# Side-chain substitutions in a nanobody designed against MraZ

A surface that mixes nonpolar and charged groups poses a chemical problem for a binder: covering the nonpolar parts is favorable, but burying a charge is costly unless a partner replaces the displaced water. The site considered here, on the transcriptional regulator MraZ from Sutterellaceae, presented such a mixture across its helices, strands and loops.

Target sequence: MFQGTTLITLDDKGRLALPKRARDEAAADGVIVAARHPDGCLVLYPPSAWAPKRDALLKLPFSARGFVRLVLGSAEELKVDRAGRVLIPAGLRELAGLEREAALVGWGDHFELWDRARLTAAEAQAVAQTVEDLDFTF

Starting nanobody sequence: QWQLVESGGGLVQAGGSLRLSCTASGFTLGIFSMGWYRQTAGNEREWVAFIFSSGITMYADSVKGRFTISRDNAKNTVYLQMNSLKPEDTAVYYCAASRFLGVVYSWGQGTPVTVSS

This is the structural model for those sequences.
């Protein structure tokens, strides 16, 4: 199970070091699947978690074909090296705006890989709704 | 405790319109993707509409062109505008908080919609 946010960096070649929990999950398969998310990040799945998502995407109605093309058309199996690093292909890095400073955000069965500036902008929009706007009490 | 509360359901004649609302408490919608699902008695929940944090939307074929999903992050609310309603749209409608298709982190309680012929 993946949770929390881990700040990471990409090296000059576009590799990142997976945090320990992600390395442990990926080590069972030696690969991780990367694909585009409509929000401008990448999704990273262990293959066992990816397979049912891929199958579900193929069953979506025709009206969702643009979304299916974005996700499946960008999907790549990425090899995890012995040091627990993965190379994010240049094409996926360009599409996700990934340069050097990045973050992994856990969502249970997968991560999202964000450019740090994009994540900050996305979270700033979300945080603009404060708890006080919800009339929230303990 | 994360809660989603739907409202706006009711009885409407075929050809009419309804607007469903879903307001979150205990969390902000901001980065979540939101969906509407519906369920008739004896059947599994059926996906209806989905909206990503970016504002990108998707619809089931049966409702495309008639239903519009939208979100107002300032009000912590997601909407489903349902136009040109048909008796086949009769169901309990559920709001769901998600991030990607197939994973639901929170469900609403449901709001019934009845479309009379």
């Amino acid at each position: 199970m993946f949770q929390g946010t881990t700040l990471i960096t990409l090296d000059d070649k576009g590799r990142l070091a997976l945090p320990k929990r992600a390395r442990d999950e990926a080590a069972a398969d030696g690969v991780i699947v990367a694909a585009r998310h409509p929000d401008g990040c990448l999704v990273l799945y262990p293959p066992s978690a990816w397979a049912p998502k891929r199958d579900a995407l193929l069953k979506l109605p025709f009206s969702a074909r643009g979304f299916v093309r974005l996700v499946l058309g960008s999907a790549e199996e990425l090899k995890v090296d012995r040091a627990g690093r993965v190379l994010i292909p240049a094409g996926l890095r360009e599409l996700a705006g990934l340069e050097r400073e990045a973050a992994l955000v856990g969502w249970g069965d997968h991560f999202e890989l964000w450019d740090r500036a994009r994540l900050t902008a996305a979270e700033a929009q979300a945080v603009a709704q404060t708890v006080e706007d919800l009339d929230f009490t303990f | 405790q994360w809660q989603l509360v739907e409202s706006g359901g009711g009885l409407v004649q075929a050809g009419g319109s309804l607007r469903l609302s879903c307001t979150a408490s205990g969390f902000t919608l901001g980065i979540f993707s939101m969906g509407w699902y519906r369920q008739t008695a004896g059947n599994e929940r059926e996906w209806v509409a989905f909206i990503f944090s970016s504002g990108i939307t998707m619809y089931a074929d049966s409702v495309k062109g008639r239903f519009t999903i939208s979100r107002d992050n300032a009000k912590n609310t997601v909407y489903l505008q349902m136009n040109s309603l048909k008796p086949e749209d009769t169901a309990v409608y559920y709001c769901a908080a998600s991030r990607f298709l197939g994973v639901v982190y929170s469900w609403g309680q449901g709001t019934p919609v009845t479309v009379s012929s």

All structures and binding effects came from computation, not measurement. Each mutant was made from the running best and compared with it. Residues are numbered sequentially along each chain, not by an antibody convention.

## R99Y

Put simply, R99Y in CDR3 was predicted to make the nanobody stick far less tightly. The original arginine formed salt bridges with target D39 and E112, lay against W107 and E112, and shared a backbone hydrogen bond with H37. The tyrosine mutant could not be placed reliably on the target. A neutral ring cannot form salt bridges, which probably contributed to the loss.

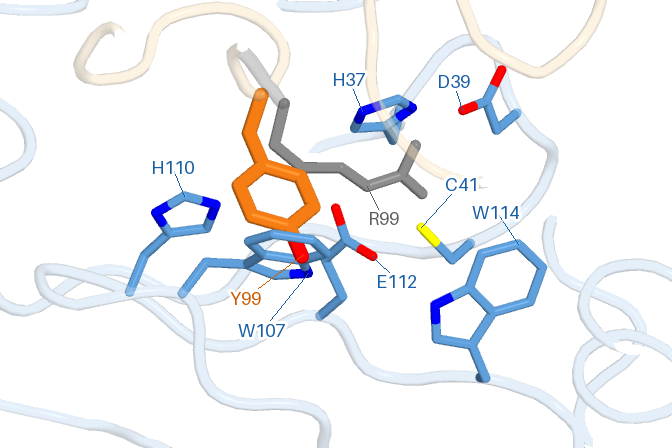
R99Y is laid onto the earlier pose, with the old side chain in gray, the new one in orange and target residues, including H37, D39, W107 and E112, in blue. The close-ups each come from a single predicted structure, whose polar contacts are dashed; the description keeps to bonds found in a majority of the models.

## R99F

The predicted outcome of R99F was a large loss of binding. Phenylalanine might in principle have rested against target W107, but it offered neither charge nor hydrogen bond donors to the acidic pair, D39 and E112. No dependable binding geometry emerged, and the arginine was kept.

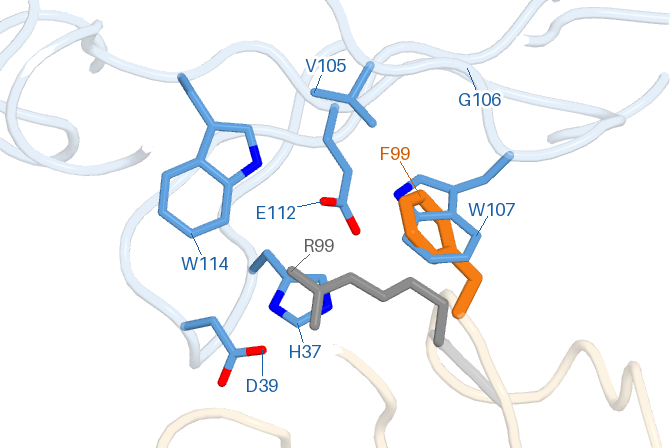
R99F is superimposed on the earlier pose beside target H37, D39, W107 and E112.

## Y105T

With Y105T in CDR3, binding was expected to be far poorer. The tyrosine had packed against target W107 and hydrogen-bonded to its backbone, whereas the mutant's placement was uncertain. Threonine also carries a hydroxyl, but it probably lacked the reach and broad ring surface needed here.

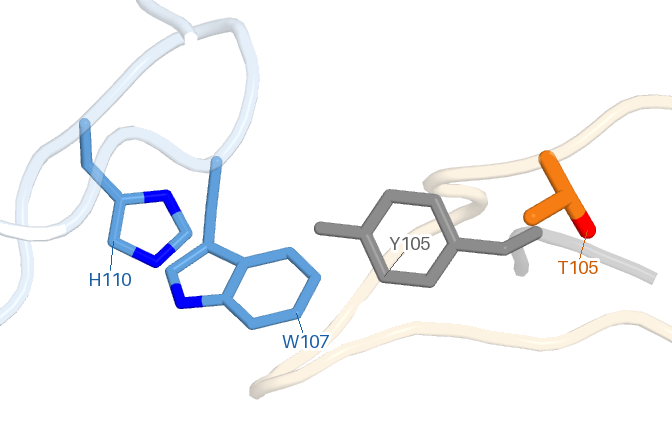
Y105T is shown with target W107 and H110.

## L101W

L101W in CDR3 made the nanobody stick more tightly in the prediction. Leucine had touched target L60 and F67. Tryptophan kept both contacts, extended to A56 and L57, and added a backbone hydrogen bond with K53, suggesting that the larger indole covered this nonpolar patch more fully.

The pose also shifted: binder F100 gained packing against target V43 and Y45, while binder S53 lost its backbone hydrogen bond with target D39. This mutant became the running best, and W101 was carried forward.

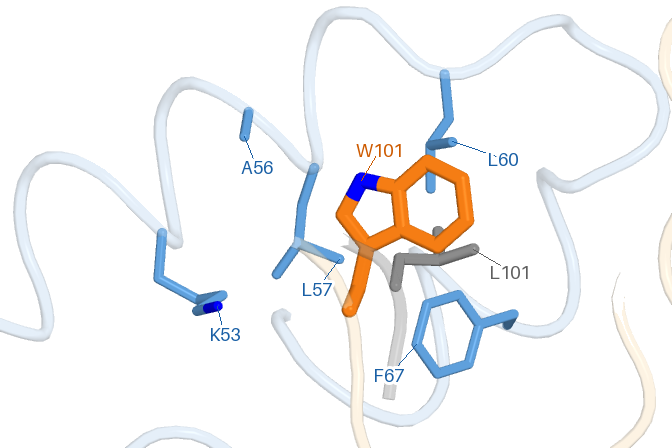
L101W is shown among target K53, A56, L57, L60 and F67.

## R99K

The computed outcome of R99K was a severe loss of binding. In place of the arginine's salt bridges with target D39 and E112, there was no trustworthy arrangement of the complex. Because lysine preserved the positive charge, the result suggested that shape mattered too. Arginine's flat guanidinium group can donate hydrogen bonds over a wider span than lysine's compact amine.

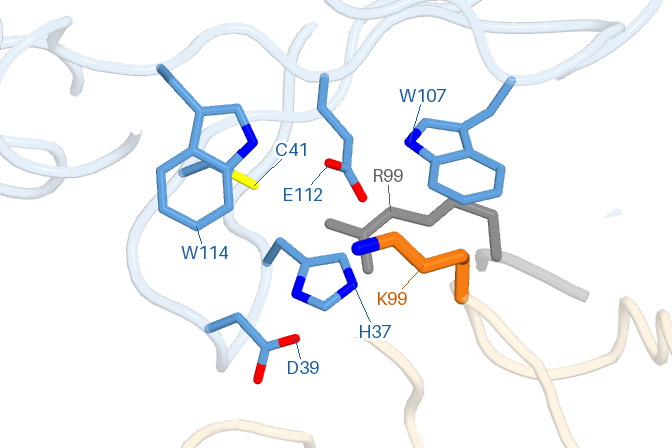
R99K is shown near target H37, D39, W107 and E112.

## R99Y again

When R99Y was made in the presence of W101, predicted binding was again far poorer. The substitution removed the charged partner of target D39 and E112, and the nanobody had no well-defined position. The added tryptophan packing apparently could not compensate.

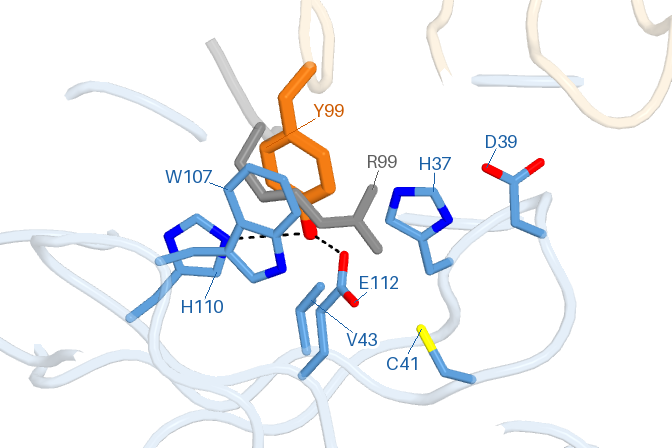
R99Y appears with target residues including H37, D39, W107 and E112.

## Y59S

In short, Y59S in CDR2 was predicted to leave the nanobody sticking about as before. Both residues made a backbone hydrogen bond with target S63, consistent with a contact that did not need the aromatic ring. Binder W101 lost its contact with target A56 at little apparent cost. The substitution was not carried forward.

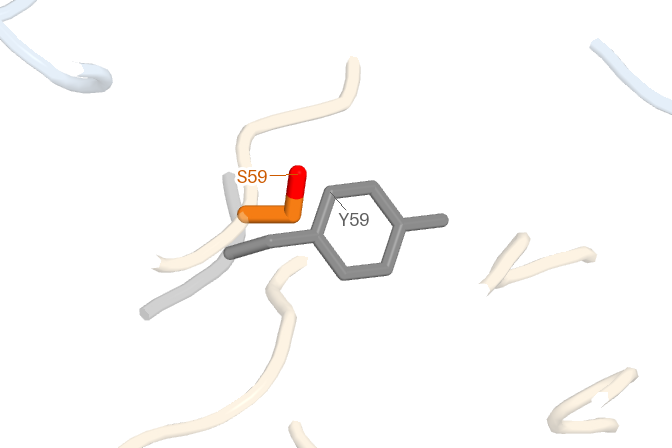
Y59S is shown with no target residue close enough to be drawn.

## S33D

The modelled outcome of S33D in CDR1 was a gain in binding. Serine had made no persistent target contact, and aspartate placed a negative charge near target D39, which would ordinarily be unfavorable. Elsewhere, binder F100 gained packing against target P38 and a backbone hydrogen bond with target K53. Binder I31 lost contact with target W107, binder W101 with target A56, and binder R99 gave up its backbone hydrogen bond with target H37.

These changes did not clearly explain the gain, although a small adjustment of CDR3 may have contributed. D33 joined W101 in the running best.

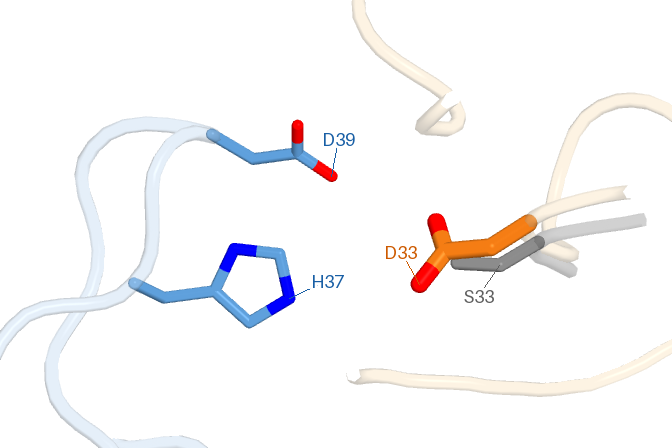
S33D is shown beside target H37 and D39.

## M58I

With M58I in CDR2, binding was expected to be poorer. Methionine had rested on target F67, while isoleucine touched both F67 and A64. Reaching another residue therefore did not ensure a better fit. Isoleucine branches close to the backbone and may have settled against the ring less comfortably than flexible methionine, which was retained.

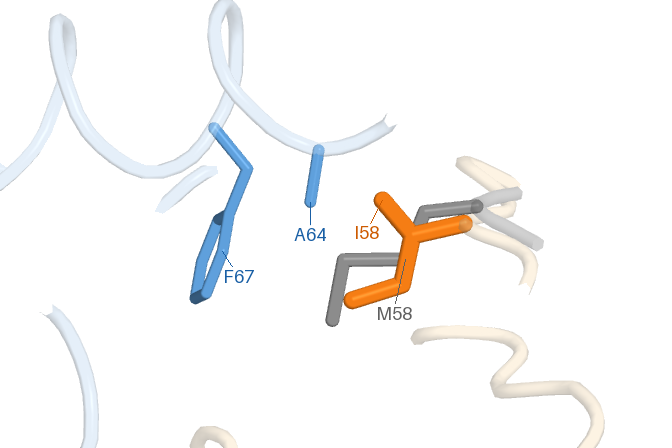
M58I is shown with target A64 and F67.

## R99F again

R99F, now made alongside D33 and W101, was predicted to loosen the nanobody's hold greatly. Arginine had bridged target D39 and E112 and leaned on W107. The mutant adopted a different pose, in which F99 packed against target A56, L57, L60 and F67 and made a backbone hydrogen bond with K53. The ring thus lay on the nonpolar patch previously covered by binder W101, an arrangement that apparently did not make up for the lost salt bridges.

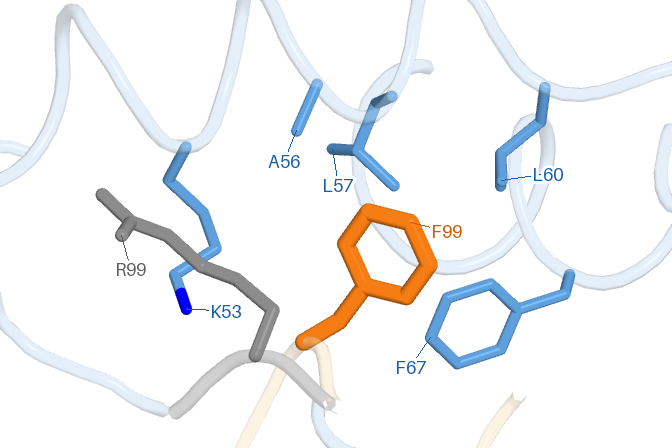
R99F is shown with the old binder laid onto the new pose, near target K53, A56, L57, L60 and F67.

## M58V

The predicted result of M58V was a large loss of binding. Methionine had supplied packing against target F67, and the valine mutant yielded no convincing pose. Valine shares isoleucine's early branching but is shorter, so reduced reach combined with reduced flexibility might explain why it fared worse still.

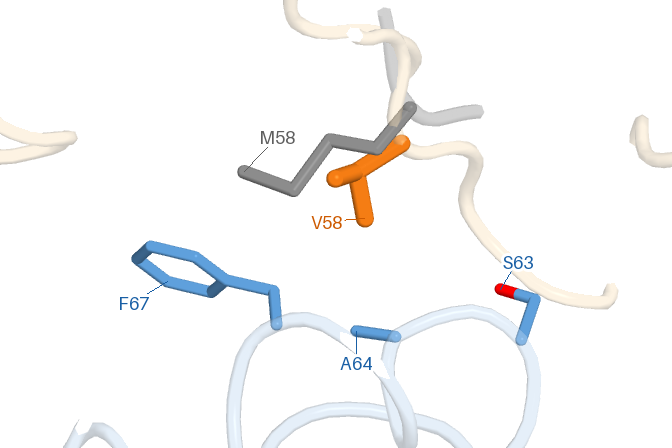
M58V is shown near target S63, A64 and F67.

## Y59R

When Y59R was made, computed binding was poorer. The backbone hydrogen bond with target S63 survived, but the pose shifted, and binder D61 gained packing against that serine. These contacts did not explain the decline. Since serine had been tolerated at position 59, the introduction of a long, charged side chain was a likelier cause than removal of the ring.

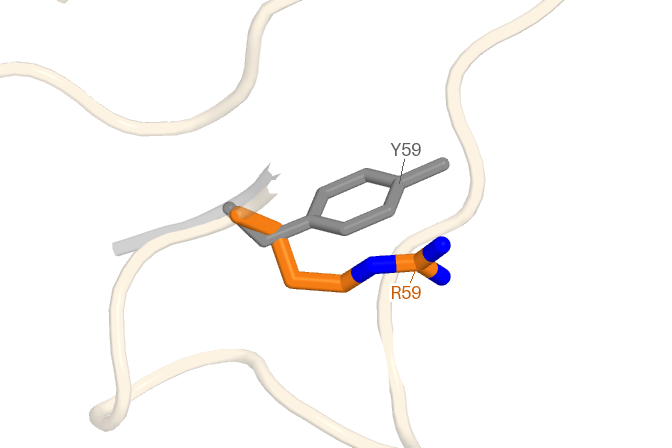
Y59R is shown without target residues, as none lay near enough to draw.

## G30S

Put simply, G30S in CDR1 was expected to make the nanobody stick less tightly. Glycine and serine each only grazed target A126, so the contacts offered no explanation. Glycine may have permitted a loop conformation less accessible to serine, and it stayed in the running best.

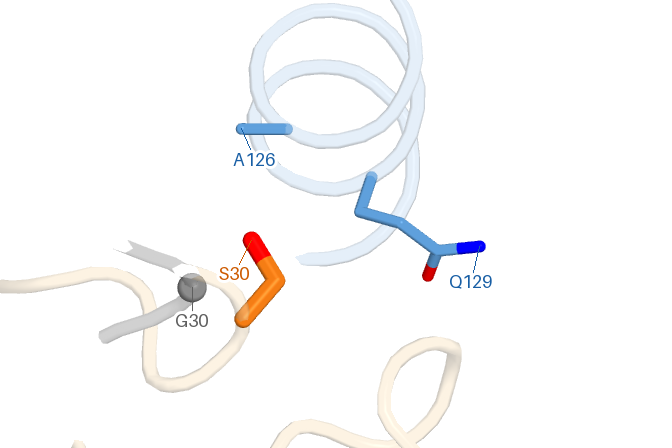
G30S is shown with target A126 and Q129.

## F52R

The modelled consequence of F52R in CDR2 was a steep loss of binding. Phenylalanine had nestled against the rings of target H37, P38 and F67, whereas the arginine mutant could not be positioned with any certainty. The substitution probably sacrificed that packing while bringing a strongly hydrated charge into largely nonpolar surroundings.

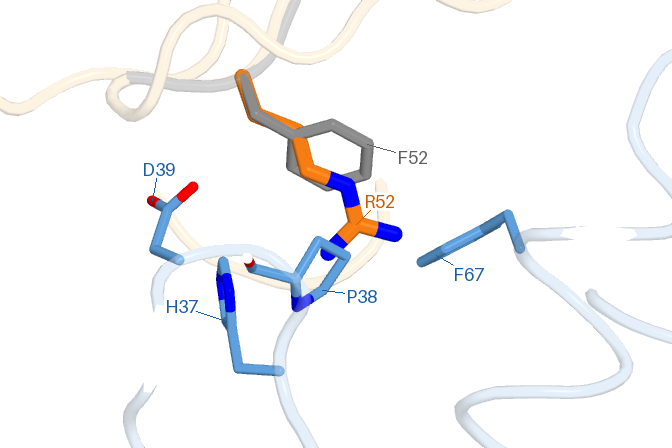
F52R is laid onto the earlier pose beside target H37, P38, D39 and F67.

## M34V

With M34V in CDR1, binding was predicted to be better. Neither residue made lasting contact with the target, but other positions gained interactions. Binder S54 formed a backbone hydrogen bond with target Q125, binder D61 packed against target S63, and binder R99 packed against target H37.

The side chain at this position usually points into a nanobody's core, so valine may have acted indirectly, by altering how the loops were supported. V34 was carried forward with D33 and W101.

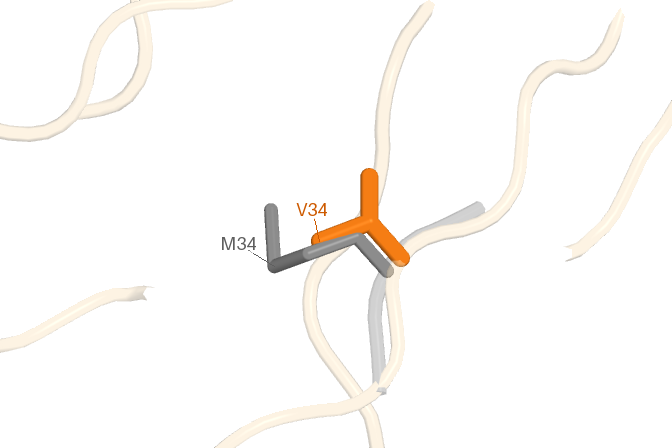
M34V is shown with no target residue within drawing distance.

## R99K again

On the new running best, R99K was predicted to make the nanobody hold less tightly, although the penalty was smaller than before. Lysine kept the salt bridge with target E112 and the packing against W107, but lost the bridge to D39 and both the hydrogen bond and packing with H37. Binder I31 regained contact with target W107, while binder W101 lost target L57. This pattern supported the inference that arginine could span both acids where lysine could not.

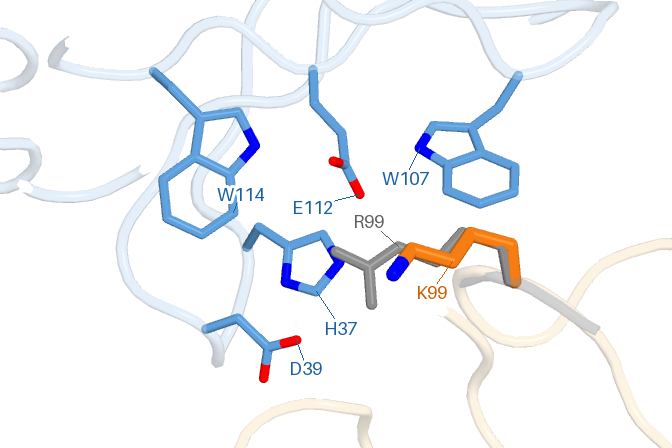
R99K is shown among target H37, D39, W107, E112 and W114.

## W101Y

The computed outcome of W101Y was a large loss of binding. Tyrosine retained the backbone hydrogen bond with target K53 and the packing against L60 and F67, but no longer reached L57. Leucine had also lacked that contact, so its absence may not account for the whole decline. Placing a hydroxyl near a nonpolar patch could have added to the cost, and tryptophan was kept.

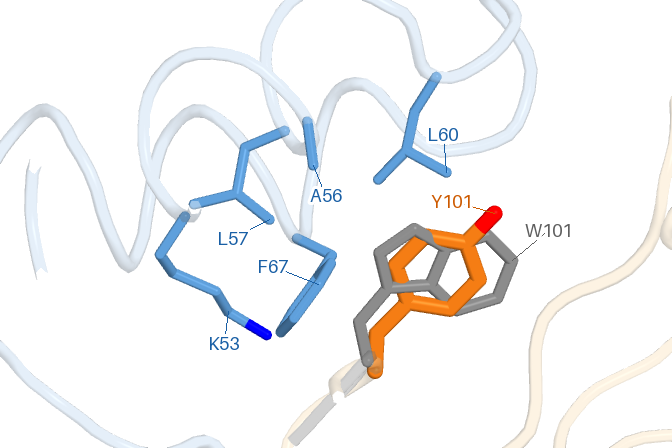
W101Y is shown with target K53, A56, L57, L60 and F67.

## The overall best design and the preferences of the site

The overall best design combined S33D, M34V and L101W. Its predicted binding was far better than that of the starting nanobody, and its interface was modelled with confidence.

Final nanobody sequence: QWQLVESGGGLVQAGGSLRLSCTASGFTLGIFDVGWYRQTAGNEREWVAFIFSSGITMYADSVKGRFTISRDNAKNTVYLQMNSLKPEDTAVYYCAASRFWGVVYSWGQGTPVTVSS

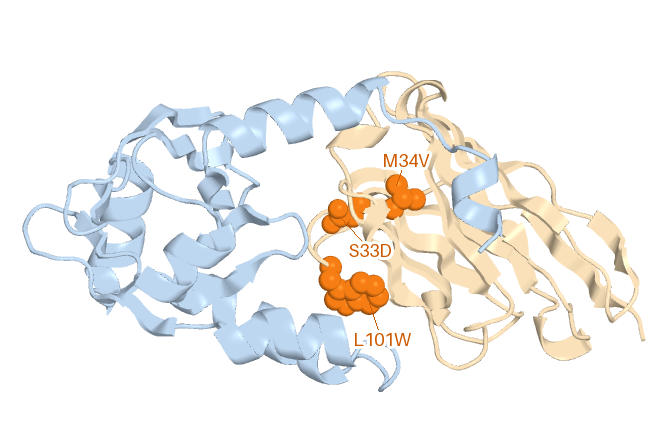
The whole final complex is shown with the target in pale blue, the binder in pale orange and the side chains that differ from the start as orange spheres.

The predictions favored a binder whose CDR3 matched both the charged and the nonpolar parts of the site. Position 99 called for arginine, which paired with target D39 and E112 while lying against H37 and W107. Position 101 did best with tryptophan, spread over target L57, L60 and F67, and position 105 preferred tyrosine to threonine beside target W107. Binder F100 also packed extensively, although it was never varied.

In CDR2, the predictions favored aromatic F52 and flexible, unbranched M58 around target F67. Position 59, which made a backbone hydrogen bond, accepted tyrosine or serine. In CDR1, glycine at 30, aspartate at 33 and valine at 34 were preferred, possibly through effects on loop shape.

The choices to avoid, on these predictions, were lysine or an aromatic ring at binder position 99, a smaller side chain at 101 or 105, early branching at 58, arginine at 52 or 59, and serine at 30. Above all, the modelled site favored an arginine spanning its acidic pair, with large hydrophobic side chains covering the neighboring nonpolar surface.